Q: What surface does this minibinder cover?

A: It lies across a mostly helical patch near the C-terminal end of the sequence shown for protein fem-1 B of Portunus trituberculatus. All structures and binding effects here are computed, not measured.

Q: Here are the starting sequences.

Target: MGGSPSIQVPVCECSRIDDLPYKVYEAAEKGHLSIISQYLREKGHVNAAYKQETMLHAACKNGRENVVHFLLHKKSLCVNLRNGYNATALMLAAENGYLECVKHLLANNSTCKIELFCKNNEEHTAADIAHLSNHQEVAYYLTSFLQVSKLLSNLQMVS

Binder: MRRRRRARRRRRLRRQFDRVMDPVFRFFVRRYGYDPETARDLPDAFSEEFFDFFEEAVEARERRQ

This is the structural model for those sequences.
């Protein structure tokens, strides 16, 4: 869907490239940073996907905090890419109860900001998914982070 | 002396933060249907961490002004 032809700054040019080698995807699943680091040094794409899942999806689904932390330091990382089930990496971490991965994602300082309100194909946010998967602490953390962030935003508007 | 002023300021900020977080807990239990008595440990488990975020954000804003 094109915007106005006059002046439009691209928000985030995140696109999924479906050419991530299985061995690199598997490294993200298992937390093997050396393989991932080598792939990126050899000009591999940080947002590349294997069967519609990026390295960030794989790491979050499997609780690999070291990989999540490493990937989040890459300036071109797109944190909000969706897999074939329309799920973000945050939703996968929430579904599986990996609170430390959630914390890393929320502390992210990249130009591509984490989307807390987006919904998967079942119309569930990450907080909803954590609740439905019986991860009460993750659901509370996500709900609280959002409300604190709203409070801080409102203080800026009032001052 | 300066430690006393910082401690008093931190305690004031903590009270402000706690007043804000009570509605957050009520929203959470209402949205998901949790029993407040069984869920009450959740604010305690994370309150220090969220307060640290809150305090850092307030201090950063004050430096800009």
């Amino acid at each position: 869907m094109g915007g106005s032809p006059s002046i439009q700054v691209p928000v985030c040019e995140c696109s999924r490239i479906d050419d991530l080698p299985y061995k690199v995807y598997e490294a993200a699943e298992k937390g093997h940073l050396s393989i991932i680091s080598q792939y990126l040094r050899e000009k591999g794409h940080v947002n590349a996907a294997y069967k519609q899942e990026t390295m960030l999806h794989a790491a979050c689904k499997n609780g690999r905090e070291n990989v999540v932390h490493f990937l989040l330091h890459k300036k071109s990382l797109c944190v909000n890419l969706r897999n074939g089930y329309n799920a973000t990496a945050l939703m996968l971490a929430a579904e599986n109860g990996y609170l430390e991965c959630v914390k890393h994602l929320l502390a992210n300082n990249s130009t591509c900001k984490i989307e807390l309100f987006c919904k998967n194909n079942e119309e569930h946010t990450a907080a909803d998914i954590a609740h439905l998967s019986n991860h009460q602490e993750v659901a509370y953390y996500l709900t609280s982070f959002l409300q604190v962030s709203k409070l801080l935003s409102n203080l800026q508007m009032v001052s | 002396m300066r430690r006393r002023r910082r401690a008093r300021r931190r305690r004031r900020l903590r009270r402000q933060f706690d007043r804000v977080m009570d509605p957050v807990f009520r929203f959470f239990v209402r949205r998901y249907g949790y029993d407040p008595e069984t869920a009450r440990d959740l604010p305690d488990a994370f309150s220090e961490e969220f307060f640290d975020f809150f305090e850092e954000a307030v201090e950063a804003r004050e430096r800009r002004q």

How do they meet?

A: Two binder helices and their connecting loop cover the target's Y140, Y141, F145, V148, L151 and L152, bordered by its polar K103, D128, H131, Q136 and E137. This design is the first reference, and each mutant is built on the reference of the moment.

Q: Is the binder mutant F28L+P43A+F46H worse at binding than the reference?

A: Yes, it is predicted to be worse. On the first helix, L28 keeps the target's Y140 but loses A139 and T143. On the second, A43 still meets Y140, while H46 hydrogen-bonds to E137 but gives up L99 and Y141. Reduced nonpolar coverage may outweigh the new bond.

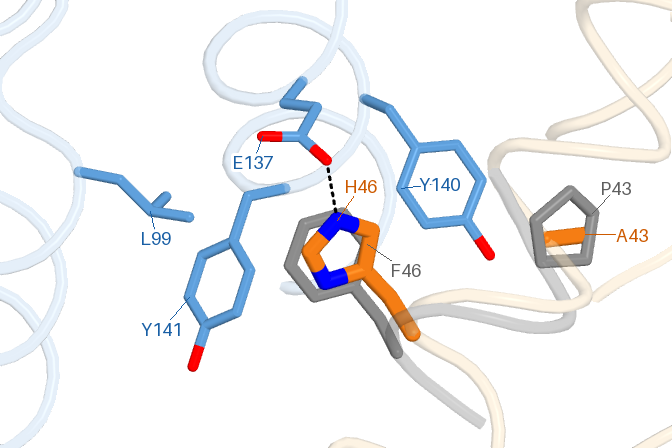
F46H and P43A beside the target's L99, E137, Y140 and Y141, with old side chains gray, new ones orange and target residues blue. In every panel, a dashed line is a polar contact in that particular model; a bond that most other predictions lack is treated as absent in the text.

Q: Estimate whether F27W+R31K+Y34R improves, impairs or maintains binding.

A: It likely impairs it greatly. W27 still meets the target's T143, but K31 trades a salt bridge with D128 for contact with H131. In the loop, Y34 hydrogen-bonds to H131 and rests against Q136, whereas the flexible R34 finds no lasting partner.

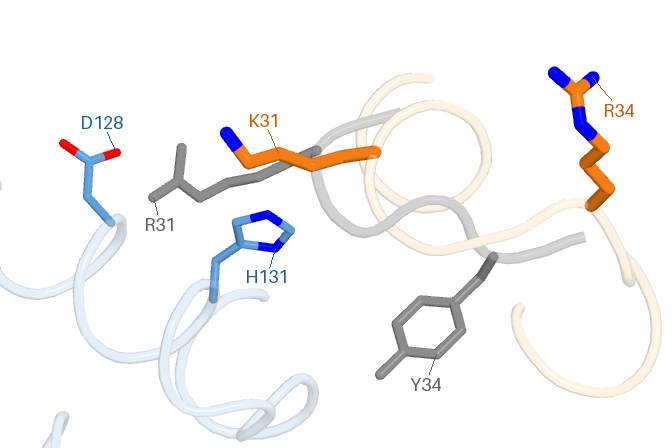
Y34R and R31K near the target's D128 and H131, with the old binder overlaid on the new pose.

Q: Does A45K+F54L favor binding or disfavor it?

A: It favors it in the prediction, and becomes the reference. On the second helix, A45 has no stable contact, whereas the longer, positive K45 forms a salt bridge with the target's E137. L54 keeps phenylalanine's contacts with L151 and L152. The charge pair is a plausible cause, though neither substitution appears alone.

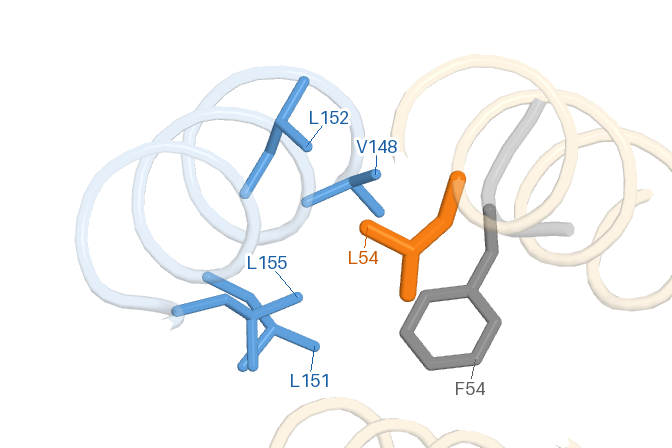
F54L among the target's V148, L151, L152 and L155.

Q: How's binding affected by F17Y+E49D?

A: Negatively, by prediction. Either ring at binder position 17 only grazes the target's V148 and L151. E49 has a salt bridge to K103 and a hydrogen bond to Y141, and D49 loses both, probably because it is one carbon shorter.

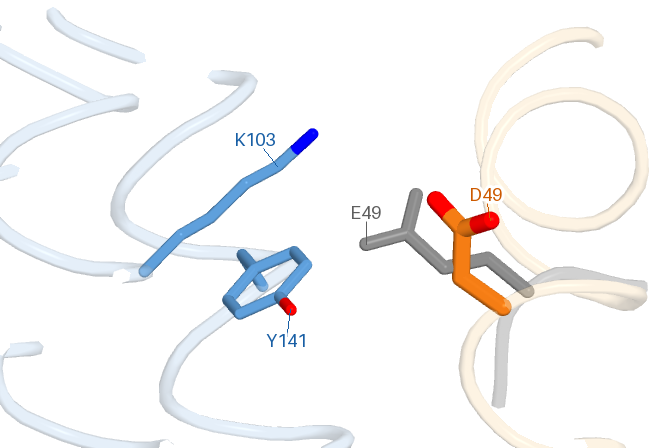
E49D beside the target's K103 and Y141.

Q: Is F25L+P43E+K45S a weaker or stronger partner for the target?

A: Weaker, the modelling suggests. L25 loses a faint contact with the target's Y140, and E43 only brushes that ring, where proline sits against it. The short, neutral S45 gives up the E137 salt bridge, consistent with lysine being useful there.

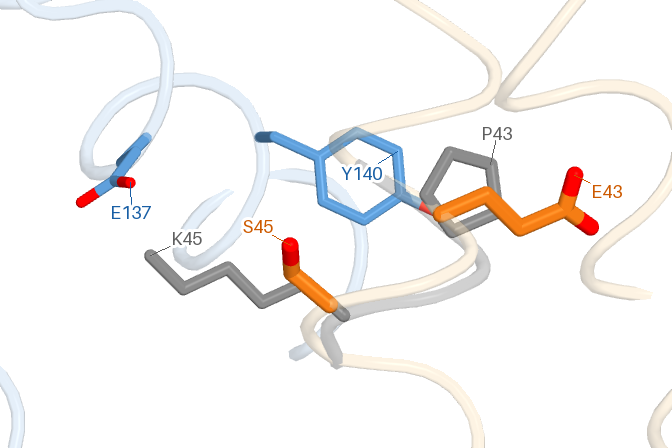
P43E and K45S near the target's E137 and Y140.

Q: Does R31F+Y32I bind worse than the reference?

A: Yes, far worse in the prediction. At the end of the first helix, F31 loses arginine's salt bridge to the target's D128 and gains nothing. I32 keeps H131 but lacks tyrosine's hydrogen bonds to D128. These losses come together, so neither is shown to cause the drop.

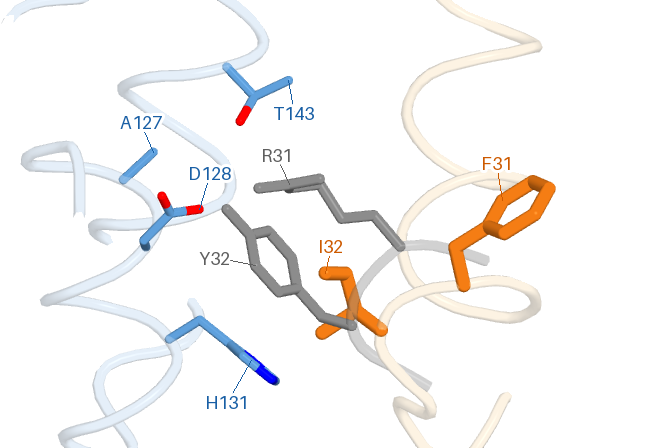
Y32I and R31F with the target's A127, D128, H131 and T143.

Q: Would you expect L42M+F50Y+V58T to improve, impair or maintain binding?

A: It likely impairs it severely. M42 keeps leucine's partners, and T58 remains peripheral. Y50 stays among the target's Y141, S144, F145 and V148, adding hydrogen bonds to S144 and the Y141 backbone. However, the binder's E49 loses its bond to Y141, and its F53 loses F145 and V148. The hydroxyl may crowd this largely nonpolar site.

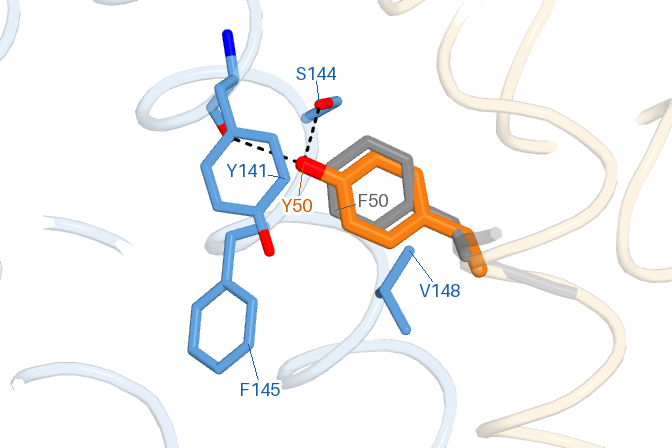
F50Y among the target's Y141, S144, F145 and V148.

Q: Is binding favored or disfavored by L42W+E49Y?

A: Strongly disfavored, as modelled. The bulky W42 keeps the target's Q136 and Y140 but loses E137. The uncharged Y49 replaces neither glutamate's salt bridge to K103 nor its bond to Y141, and the binder's F46 slips off L99.

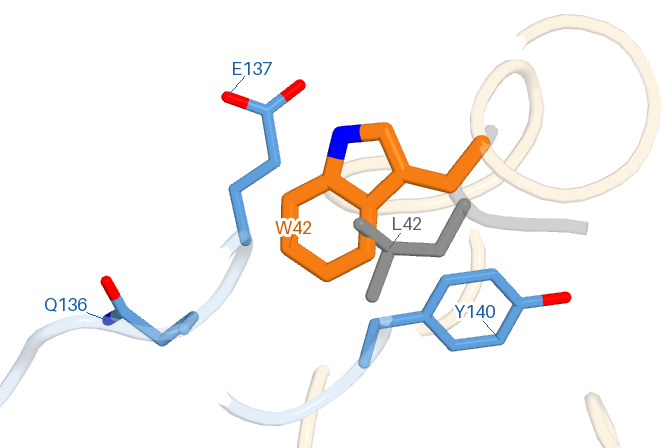
L42W beside the target's Q136, E137 and Y140.

Q: What does F28M+L54D do to binding?

A: The predicted effect is very negative, with no reliable placement of the binder. In the reference, F28 spans the target's Q136, A139, Y140 and T143, and L54 meets L151 and L152. Methionine lacks the broad ring, and aspartate would put a charge against leucines, so either could be costly.

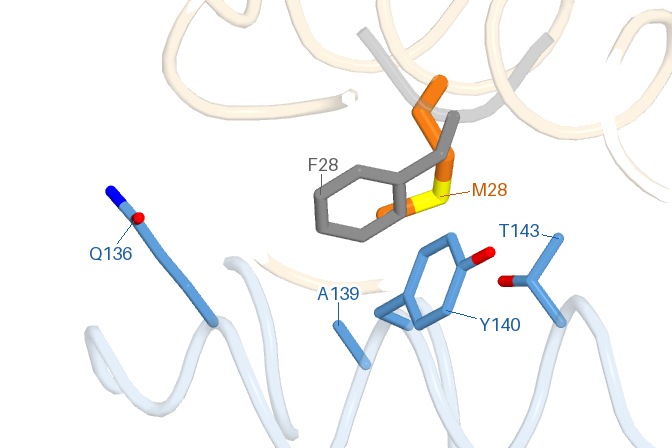
F28M with the target's Q136, A139, Y140 and T143.

Q: Does V20H+F28Q+Y32T make a weaker or stronger partner?

A: Much weaker, it appears from the prediction, which settles on no clear arrangement. The substitutions remove valine from the target's Q147 and L151, phenylalanine from Y140, and tyrosine from D128 and H131. The first helix plausibly loses too much nonpolar surface.

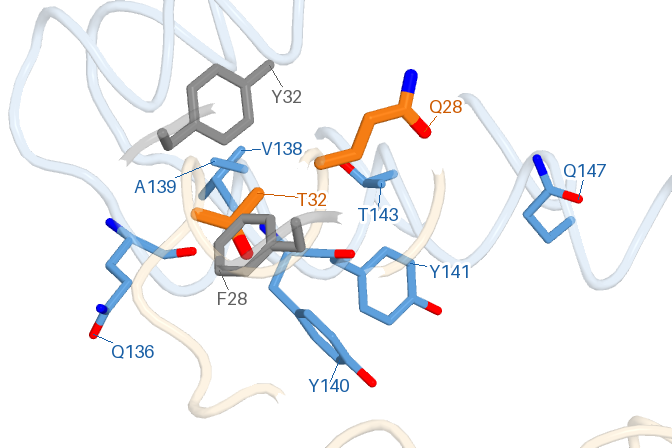
Y32T and F28Q overlaid on the earlier pose, near the target's Q136, A139, Y140 and T143.

Q: Is F25M+Y34H a worse binder than the reference?

A: Yes, it is computed to be worse. Yet M25 makes fuller contact with the target's Y140, and H34 keeps tyrosine's partners while adding a hydrogen bond to Q136. The contacts do not explain this result.

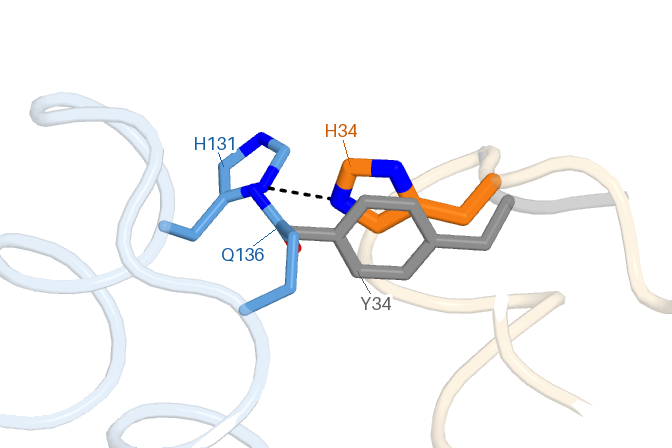
Y34H beside the target's H131 and Q136.

Q: Estimate whether F46A+F50D helps, harms or maintains binding.

A: It likely harms it badly, and the binder's position becomes uncertain. The reference's neighboring rings cover a stretch from the target's L99 and Y140 to F145 and V148. Alanine would leave a gap, and aspartate would bury a charge.

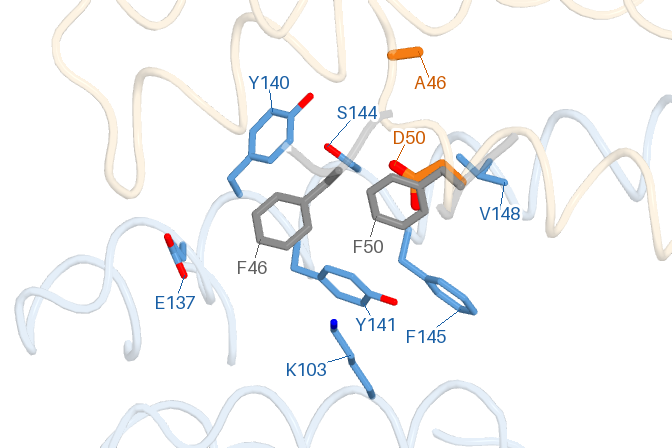
F46A and F50D overlaid on the earlier pose, with the target's Y140, Y141, F145 and V148.

Q: Does M21A+Y32K+F50H favor binding or disfavor it?

A: It heavily disfavors it in the model. The small A21 loses the target's S144 and V148. K32 keeps H131 but not D128. H50 keeps phenylalanine's partners and hydrogen-bonds to S144, so again a polar ring there accompanies a drop, though the other substitutions may contribute.

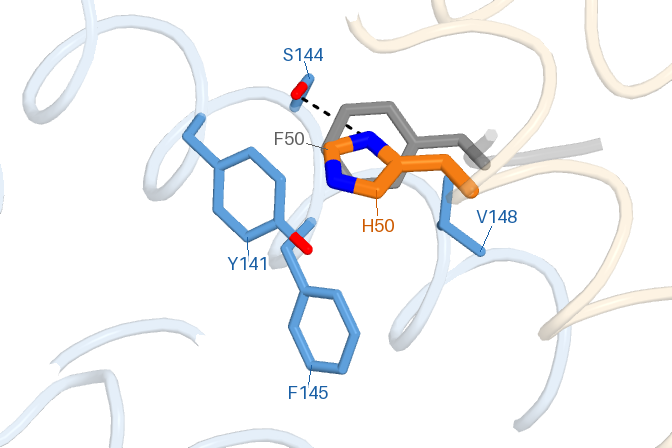
F50H among the target's Y141, S144, F145 and V148.

Q: How's binding affected by L42H+F50L+R61M?

A: Very negatively, as predicted, with no trustworthy complex. Histidine brings polarity to where L42 meets the target's Y140, L50 is smaller but still nonpolar, and methionine cannot make R61's side-chain hydrogen bond to the L152 backbone. This mutant cannot separate their effects.

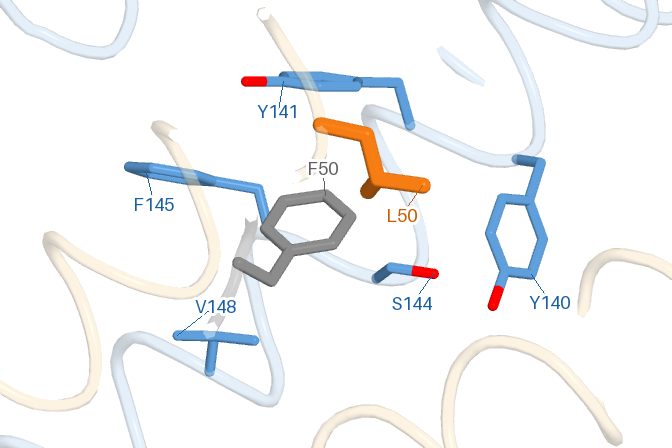
F50L overlaid on the earlier pose, with the target's Y141, S144, F145 and V148.

Q: Is F28V+L42D a weaker or stronger partner?

A: Far weaker, by prediction, and it finds no definite seat. Both original residues touch the target's Y140, from different helices. Valine offers less surface than phenylalanine, and D42 would put a negative charge beside E137.

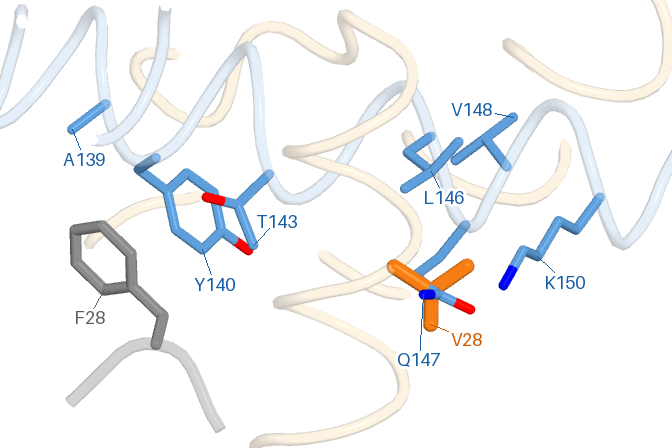
F28V overlaid on the earlier pose, near the target's A139, Y140 and T143.

Q: Is F17A+Y34N+V58Y worse at binding than the reference?

A: Yes, it is predicted to be much worse, with its placement unresolved. F17 and V58 only skim the target, while Y34 holds H131 and Q136. The short asparagine may not reach them, although the other substitutions could disturb the binder's fold.

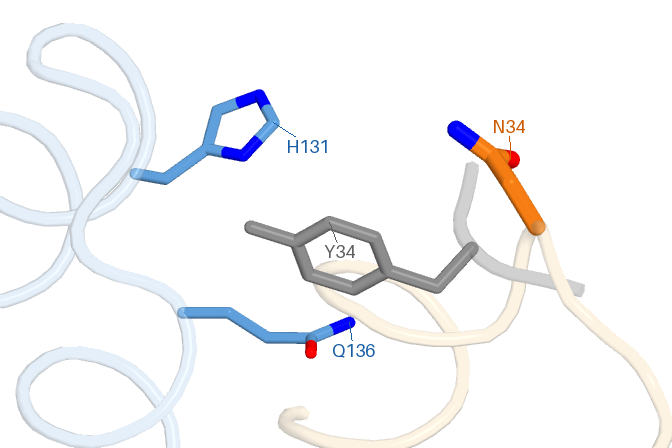
Y34N overlaid on the earlier pose, beside the target's H131 and Q136.

Q: Estimate whether Y32L+A39V+F50L improves, impairs or maintains binding.

A: It likely improves it, and this becomes the reference. L32 keeps the target's H131, V39 grazes Q136 as alanine does, and L50 keeps Y141, S144 and F145 but not V148. Both Y32's hydrogen bonds and R31's salt bridge to D128 disappear, so those seem dispensable. Meanwhile the binder's Q16, F17 and V24 gain L151, V148 and Y140, respectively. No substitution can take sole credit, but leucine at 50 is evidently tolerable, which casts suspicion on L42H or R61M earlier.

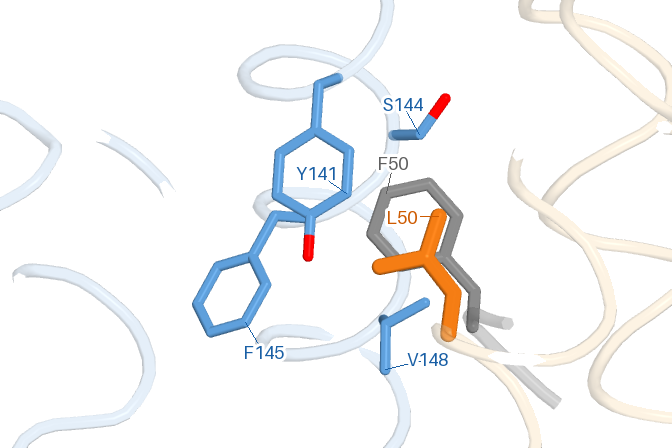
F50L among the target's Y141, S144, F145 and V148.

Q: Does T38S+L50K favor binding or disfavor it?

A: It sharply disfavors it in the prediction, leaving no dependable binding arrangement. T38 only skims the target's Q136, so the likelier cause is lysine's charge replacing leucine against Y141 and F145.

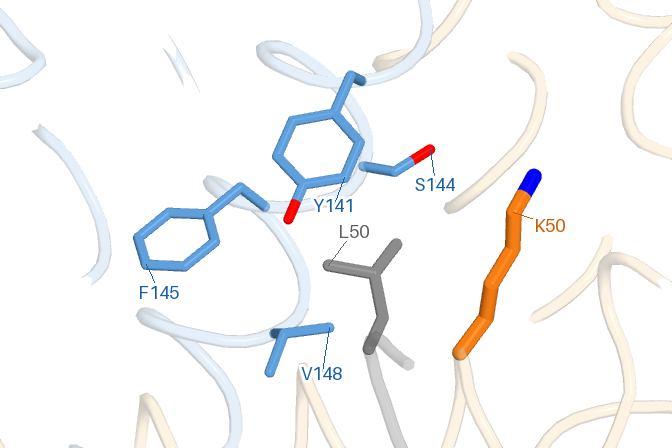
L50K overlaid on the earlier pose, with the target's Y141, S144, F145 and V148.

Q: Which design is best overall?

A: The one carrying Y32L+A39V+A45K+F50L+F54L, which is predicted to bind better than the start, with a confidently modelled interface.

Its sequence: MRRRRRARRRRRLRRQFDRVMDPVFRFFVRRLGYDPETVRDLPDKFSEELFDFLEEAVEARERRQ

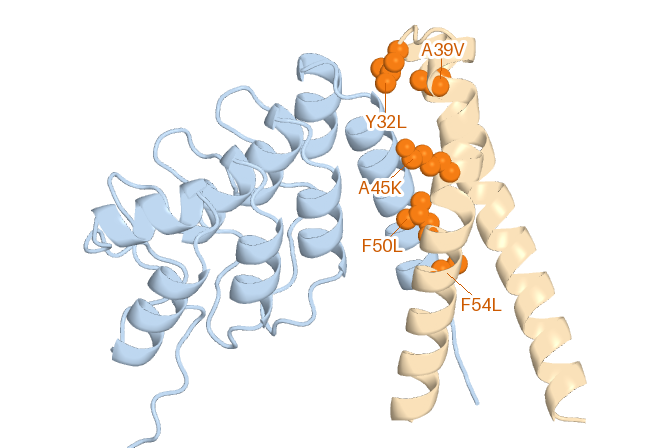
The final complex, with the target pale blue, the binder pale orange and side chains that differ from the start as orange spheres.

Q: What does this target want from a binder?

A: The predictions favor a nonpolar core, though every inference comes from combined substitutions. On the binder, that means phenylalanine at 28 and 46 and leucine at 42 around the target's Y140, leucine or phenylalanine at 50 against Y141 and F145, and leucine at 54 by L152. Around that core, they favor the binder's L32 and Y34 against H131, and side chains long enough to pair charges: K45 with the target's E137, and E49 with its K103.

They disfavor shrinking 28 or 46, shortening 49, replacing Y34, and putting polar or charged groups at 42, 50 or 54. An extra hydrogen bond does not reliably improve predicted binding.